Researcher: The target is a WYL domain-containing protein from unclassified Acidobacteriota: MPYEVTFTKRVEIMDRGHYINECCVGGDAVVEHLLPAVERRYVAVRANQEDWGWFIWCRQQGVKLAIDIHADDPEQGRFRIHLTSRLRRWGLIDSTRDTPELDELRDLVVAELTPWVDGPCHFARVDKSDQ

The starting binder is a nanobody, numbered sequentially rather than by an antibody scheme: QVQLQESGGGLVQPGGSLRLSCTASESIFRFAAVGWYRQISGKERELVARIKFLGSKTDYSDSVKGRFTITRDNTKNTVYLQMNSLKRGDTAVYYCNAISYTYFTDEEIWGQGTQVTVSS

Predicted complex (target, then binder):
Amino acid sequence: MPYEVTFTKRVEIMDRGHYINECCVGGDAVVEHLLPAVERRYVAVRANQEDWGWFIWCRQQGVKLAIDIHADDPEQGRFRIHLTSRLRRWGLIDSTRDTPELDELRDLVVAELTPWVDGPCHFARVDKSDQ
Amino acid sequence: QVQLQESGGGLVQPGGSLRLSCTASESIFRFAAVGWYRQISGKERELVARIKFLGSKTDYSDSVKGRFTITRDNTKNTVYLQMNSLKRGDTAVYYCNAISYTYFTDEEIWGQGTQVTVSS
Repeated sequence: MPYEVTFTKRVEIMDRGHYINECCVGGDAVVEHLLPAVERRYVAVRANQEDWGWFIWCRQQGVKLAIDIHADDPEQGRFRIHLTSRLRRWGLIDSTRDTPELDELRDLVVAELTPWVDGPCHFARVDKSDQ
Repeated sequence: QVQLQESGGGLVQPGGSLRLSCTASESIFRFAAVGWYRQISGKERELVARIKFLGSKTDYSDSVKGRFTITRDNTKNTVYLQMNSLKRGDTAVYYCNAISYTYFTDEEIWGQGTQVTVSS
């Protein structure tokens, strides 16, 4: 099951022409904050903007991990992160799964956000059916 | 398949200027980075300039810093290379290059190239 982390952090927003959609605005600042820690811990690290927000994905021991970042209210600095993992089995690309690697990613992300954000981090497990 | 089309090359005298354009057939937001490489006759392709969309960071080879500027126009799906104070050593075929990190795979796309010749 994926994890959700919500928080408030006011960030500098680039020219709006930099972003695909409103839900992407400011997410680059969140990526920039998290990326050094992710790069220190994991391999094959990639980050990019999509039409729904920003992602960082990386790998550890056959597990693909994703940090999906959404701006719920970029002007107020409200962001939401979903953490997911995928496991490759028998040469097939697996669906999202719970893994120990996902728990380690959660701990890293919360540890990096807690001293940086403008208040508390709210953390929850998210049932896929609620999405 | 996304395609990149270069334009703006040509013959120019030393000290002159040219602006290269690279237009994508689809939105350039899908790319993590877009840039320019050049191939001087008899040499391997080398990076000239690159713009990463994460943080709008630019990167230039030392040989072009201060003379070349890379910019983008998201509404036209176009990246530009403004080349000023051109030197004979800048003569090359210039290639547009785009890198996309999709959720599942990496893609690298090259244009066909445009010739820049600096000669008196």

Where does it sit?

Modeller: Its CDR1 lies against target His18, Tyr19 and Ile20, CDR2 against a helix bearing Asp28, Val31 and Glu32, and CDR3 against a strand surface including Arg46 and Phe55. All structures and binding outcomes here are computed estimates, with nothing measured. Each mutant is compared with the incumbent, the best design so far.

Researcher: How would S56G with F104R change the interaction?

Modeller: It likely wouldn't, by the prediction, so the start remains the incumbent. CDR2's Ser56 only grazes the target and glycine makes no lasting contact. CDR3 position 104 merely brushes target Lys64 with either side chain, so little seems at stake.

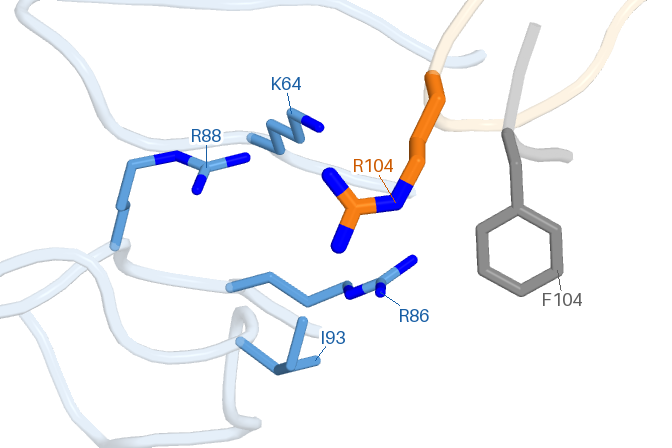
F104R near target Lys64, Arg86 and Ile93, with the old side chain gray, the new orange and target residues blue. Dashes in these pictures mark polar contacts in a single prediction; some don't hold up in repeat predictions, and the text doesn't count them.

Researcher: Is binding impaired by R30K with F31D in CDR1?

Modeller: Yes, severely, in the prediction. Arg30 has a backbone hydrogen bond to target Asn48, which Phe31 skims, but the mutant cannot be placed reliably. Aspartate may be unwelcome near target Glu50 and Asp51, though neither swap is isolated.

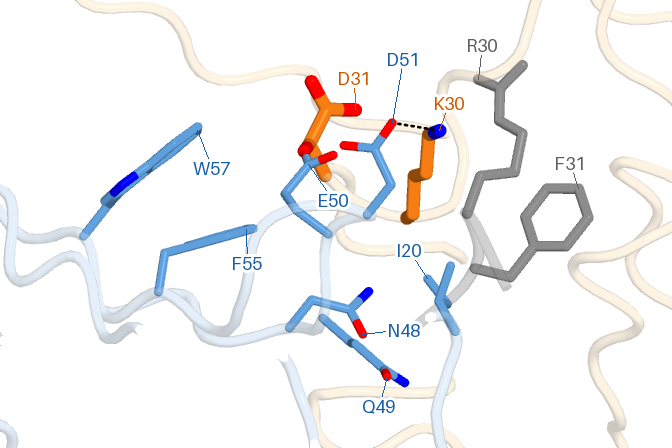
R30K and F31D near target Asn48, Glu50 and Asp51.

Researcher: Do F53Q and T105S favour binding or disfavour it?

Modeller: They are predicted to favour it, and both enter the incumbent. CDR2 position 53 trades a backbone hydrogen bond to target His18 for packing against Asn48, a polar neighbour that may suit glutamine. CDR3's Ser105 gains only a faint touch on target Arg46.

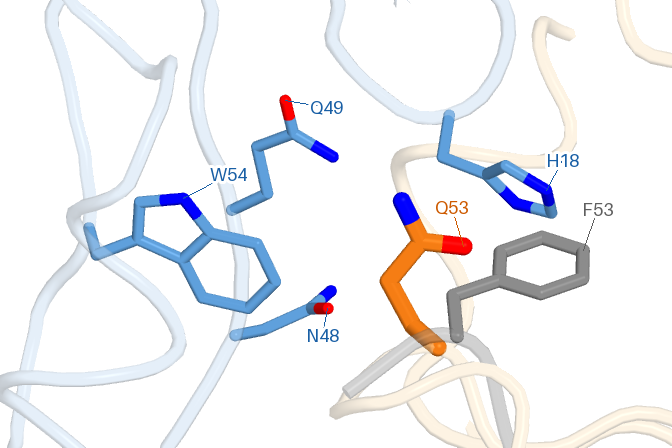
F53Q with target His18, Asn48 and Trp54.

Researcher: Do Y103I and D106E in CDR3 leave affinity intact?

Modeller: No, predicted affinity drops sharply, and the pose shifts. Tyr103 is only loosely engaged in this incumbent, and isoleucine actually packs more, against target Glu50, Trp52, Phe55 and Trp57. However, Glu106 loses the aspartate's salt bridge to target Arg46, and binder Phe29 leaves target Tyr19 and Ile20. Those losses may outweigh the gains.

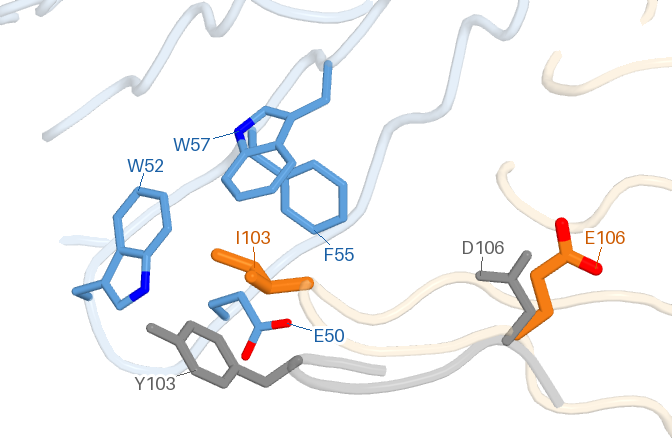
Y103I and D106E with target Glu50, Trp52, Phe55 and Trp57, the old binder laid onto the new pose.

Researcher: What would Q53S with L54W in CDR2 do to the interaction?

Modeller: Weaken it, according to the model. Serine hardly reaches target Asn48, where glutamine packs. Tryptophan keeps the leucine's contacts with target Val31, Glu32 and Trp54 but loses Asp28, perhaps fitting less neatly against the helix.

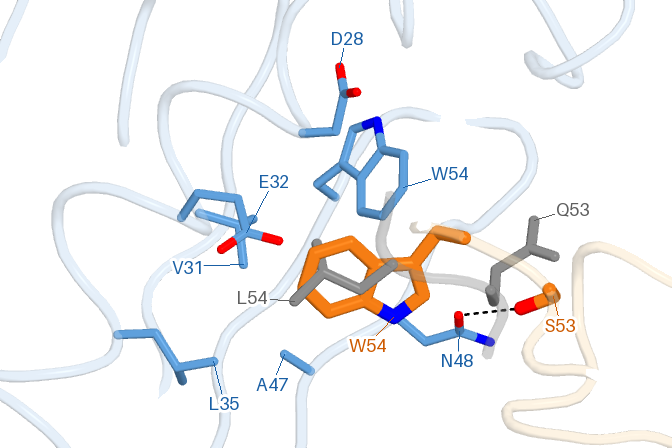
L54W and Q53S with target Asp28, Val31, Glu32, Asn48 and Trp54.

Researcher: Does binding suffer with F29S, R30H, Q53F and D106E?

Modeller: Yes, a large loss is predicted. Binder Phe29 covers target His18, Tyr19 and Ile20, whereas little serine gives up Tyr19 and hydrogen-bonds to the His18 backbone. Binder His30 gains contacts with target Ile20 and Asn48, but position 53 loosens from Asn48 and the Arg46 salt bridge disappears. No single swap can be blamed.

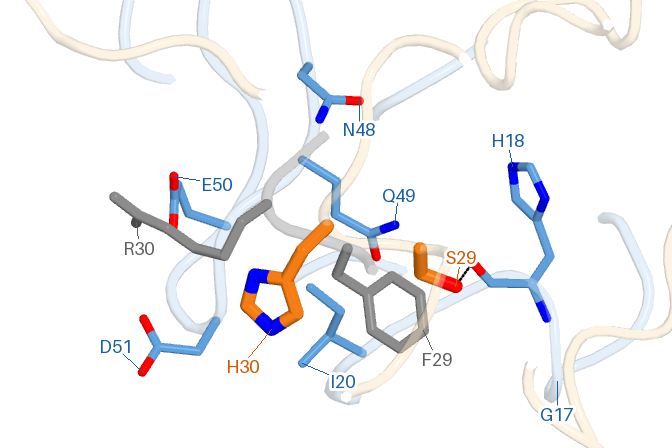
F29S and R30H with target His18, Ile20 and Asn48.

Researcher: Do R30F, S56W, K57R and S100R help or hinder binding?

Modeller: They help, in the prediction, and all are carried forward. In CDR1, Phe30 rests on target Glu50 and bonds through its backbone to Asn48, which the arginine now only grazes. In CDR2, Trp56 replaces a hydrogen bond to target His18 with packing on Met14 and His18, while Arg57 forms a salt bridge to target Glu32 that the incumbent's lysine lacks. CDR3 position 100 stays unengaged. Broader packing and charge pairing plausibly share the credit.

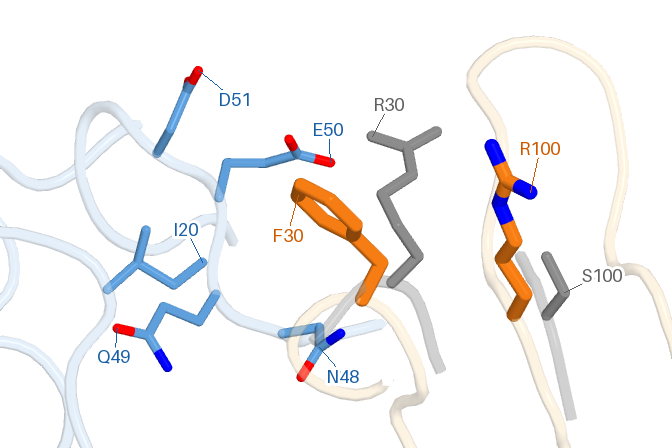
R30F and S100R, with target Ile20, Asn48 and Glu50.

Researcher: Does affinity survive F31Y, R57N, Y101K and Y103E?

Modeller: No, it falls steeply in the model, with no trustworthy pose. Beyond changing the lightly engaged Phe31, this removes the charge that pairs with target Glu32 and both CDR3 tyrosines. Tyr101 lies on target Arg46, Ala47 and Phe55, and Tyr103 on Trp57, Lys64 and Arg86. Charged chains probably replace those rings poorly.

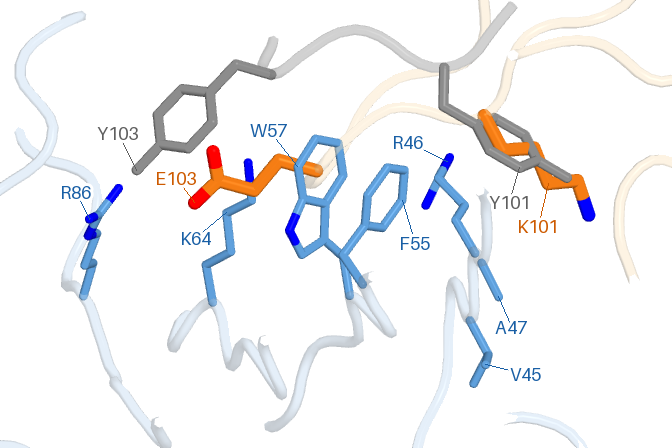
Y103E and Y101K near target Arg46, Phe55, Trp57 and Arg86, the mutant laid onto the earlier pose.

Researcher: How would F30L with L54I alter the interaction?

Modeller: It is expected to weaken. Leu30 keeps the backbone bond to target Asn48, which needs no particular side chain, but loses the ring's packing on Glu50. Binder Ile54 exchanges target Asp28 for Ala47. Either could matter.

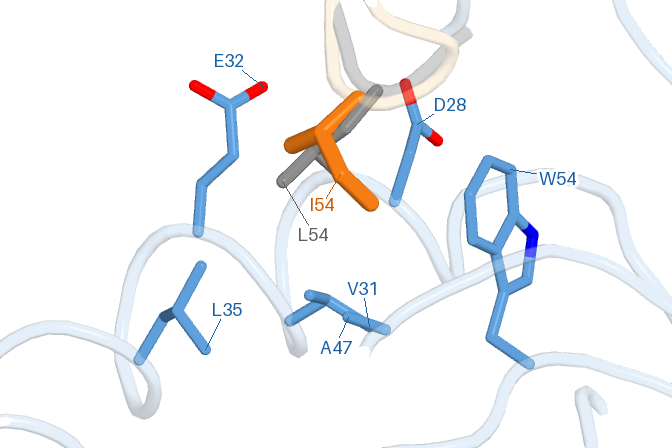
L54I with target Asp28, Val31, Glu32, Ala47 and Trp54.

Researcher: Is binding harmed by Q53Y with F104E?

Modeller: Yes, the model has it impaired. Glu104 gains salt bridges to target Lys64 and Arg86 but gives up the phenylalanine's packing on Ile93. Tyr53 loses the glutamine's fit against target Asn48 and Trp54. Exposed salt bridges often yield little, and may not repay that packing.

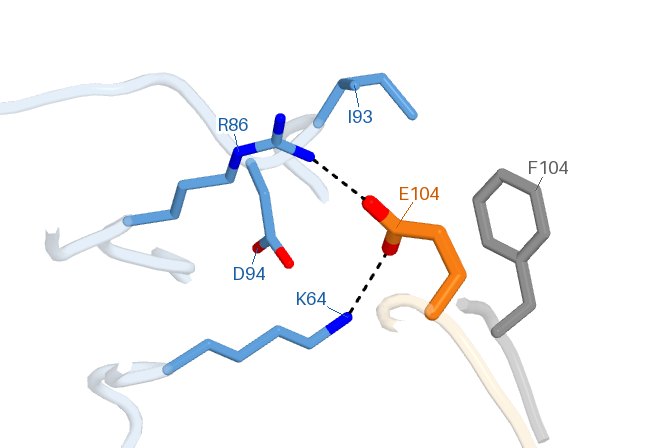
F104E with target Lys64, Arg86 and Ile93.

Researcher: Are F30H and R57K favourable or unfavourable?

Modeller: Unfavourable, as computed. His30 loses the phenylalanine's contact with target Glu50 and its backbone bond to Asn48. Lys57 keeps the charge but not the salt bridge to target Glu32, perhaps lacking arginine's reach and forked tip.

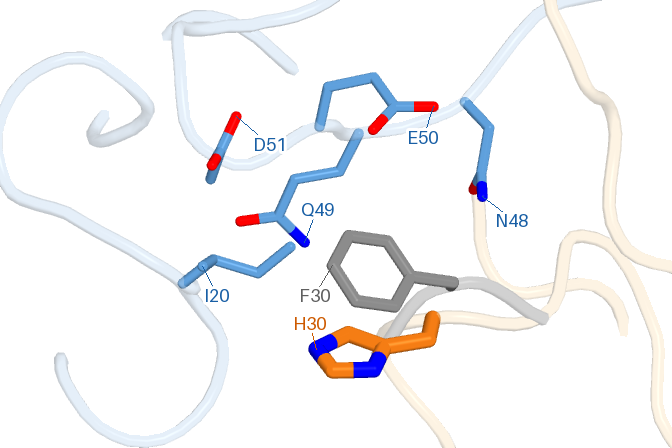
F30H with target Ile20, Asn48 and Glu50.

Researcher: Do Y101R and T102V in CDR3 preserve affinity?

Modeller: No, predicted affinity plunges, and no dependable pose emerges. Thr102 only skims target Trp57, so the likelier cause is replacing the well-packed Tyr101 with a positive charge beside target Arg46.

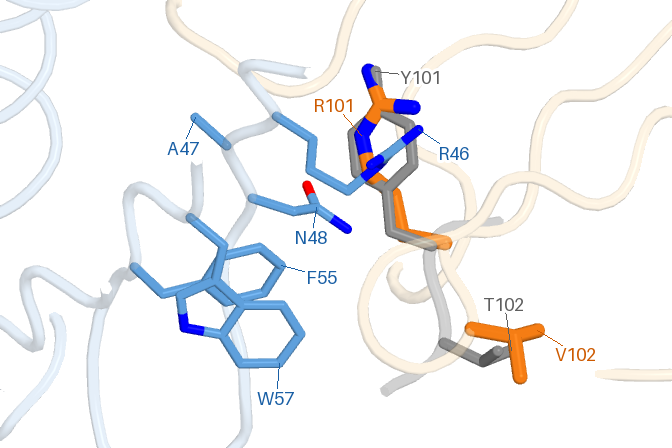
Y101R and T102V near target Arg46, Phe55 and Trp57.

Researcher: How would Y101W with Y103V affect the interaction?

Modeller: They would weaken it, the prediction says. Trp101 stays on target Arg46 and Ala47 but misses Phe55. Val103 retains target Trp57 and a backbone bond to Lys64, yet stops packing against Lys64 and Arg86. Each seems to cover less than its tyrosine.

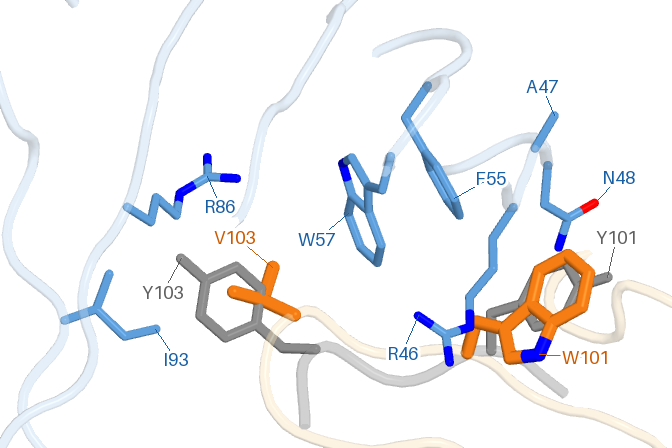
Y101W and Y103V with target Arg46, Phe55, Trp57 and Arg86.

Researcher: Is binding impaired by F30L, L54R, Y101P and D106E?

Modeller: No, it's predicted to be roughly preserved, in a different pose, and the incumbent stands. Arg54 leaves the leucine's contacts for a salt bridge with target Glu39. Leu30 settles on target Ala47, Asn48 and Trp54, Pro101 moves to Asn48, and Glu106 only brushes Arg46. The new arrangement may offset the losses, so it says little about these swaps in the usual pose.

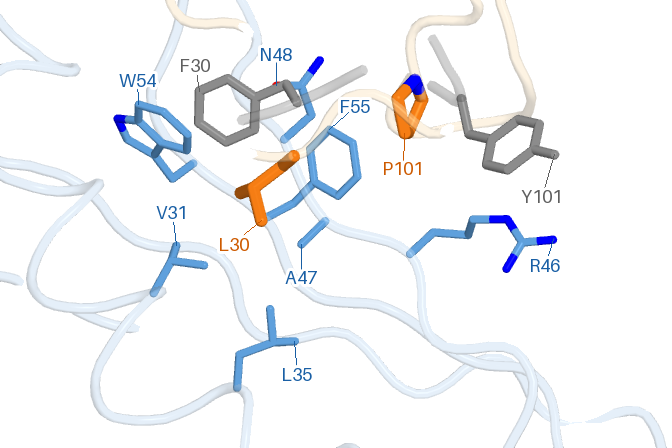
F30L and Y101P with target Ala47, Asn48 and Trp54, the old binder laid onto the new pose.

Researcher: Does L54I with E107S favour binding or disfavour it?

Modeller: It favours it, in the model, and both join the incumbent. Binder Ile54 keeps target Glu32 and Trp54 but loses Asp28 and Val31, and CDR3 position 107 has no lasting contact either way. Elsewhere, some packing goes while backbone hydrogen bonds appear, from binder Phe29 and Tyr101 to target Asn48 and from Tyr103 to Glu50. The swapped residues' own contacts don't explain the gain, and since L54I fares worse alongside F30L, isoleucine cannot simply be credited.

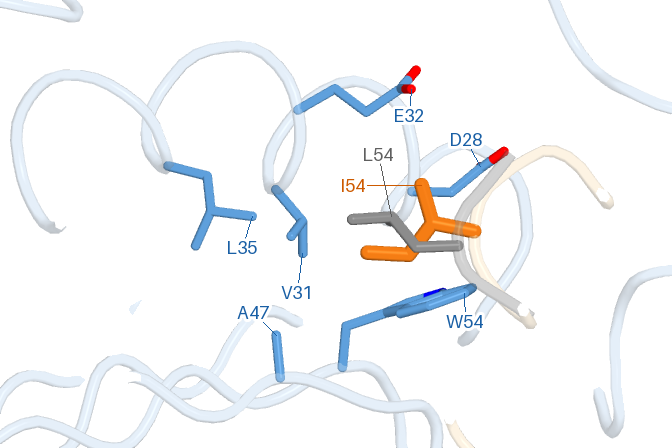
L54I with target Asp28, Val31, Glu32 and Trp54.

Researcher: Do F31L and T102V leave affinity intact?

Modeller: No, computed affinity drops. Both positions touch the target only lightly before and after, but the backbone bonds from Tyr101 to target Asn48 and Tyr103 to Glu50 vanish, despite some gains at binder Phe30 and Gln53. The swaps may act through loop shape.

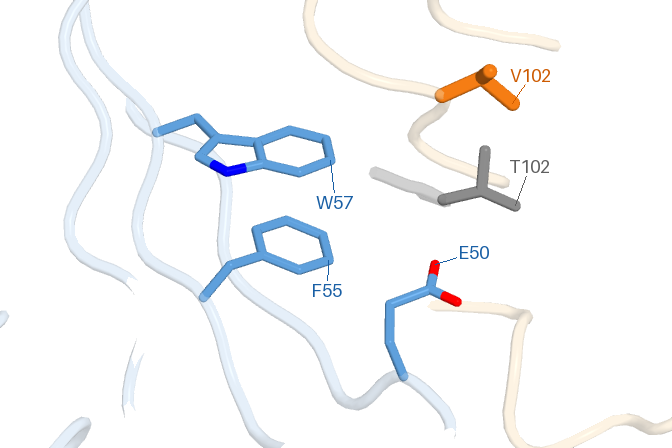
T102V with target Glu50, Phe55 and Trp57.

Researcher: Which design is best overall?

Modeller: The one carrying R30F, F53Q, L54I, S56W, K57R, S100R, T105S and E107S. Its modelled interface is confident, and it is predicted to bind far better than the start: QVQLQESGGGLVQPGGSLRLSCTASESIFFFAAVGWYRQISGKERELVARIKQIGWRTDYSDSVKGRFTITRDNTKNTVYLQMNSLKRGDTAVYYCNAIRYTYFSDSEIWGQGTQVTVSS

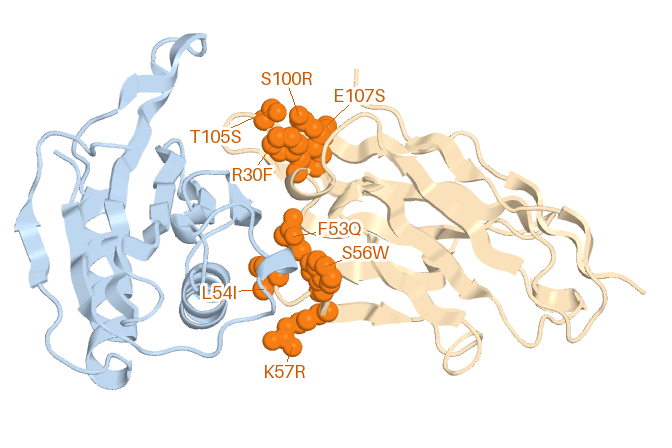
The final complex, with the target pale blue, the binder pale orange and side chains differing from the start as orange spheres.

Researcher: What does this target want from a binder?

Modeller: The predictions favour aromatic packing supported by backbone hydrogen bonds, especially to target Asn48. That means binder Phe29 over target His18, Tyr19 and Ile20, phenylalanine at 30, and Trp56 against His18. In CDR3 they favour Tyr101 on target Arg46 and Tyr103 among target Trp52, Phe55 and Trp57, hydrogen-bonded to Asp68. CDR2 does best with glutamine at 53 and leucine or isoleucine at 54, beside target Trp54. Two salt bridges complete the interface, binder Arg57 to target Glu32 and binder Asp106 to target Arg46.

The predictions argue against charges in place of the CDR3 tyrosines, and against assuming that equal charge means equal contact, as with lysine at 57 or glutamate at 106. Even the lightly touching positions 31 and 102 seem safer left alone. Because the swaps come in groups, all these single-position preferences are inferences.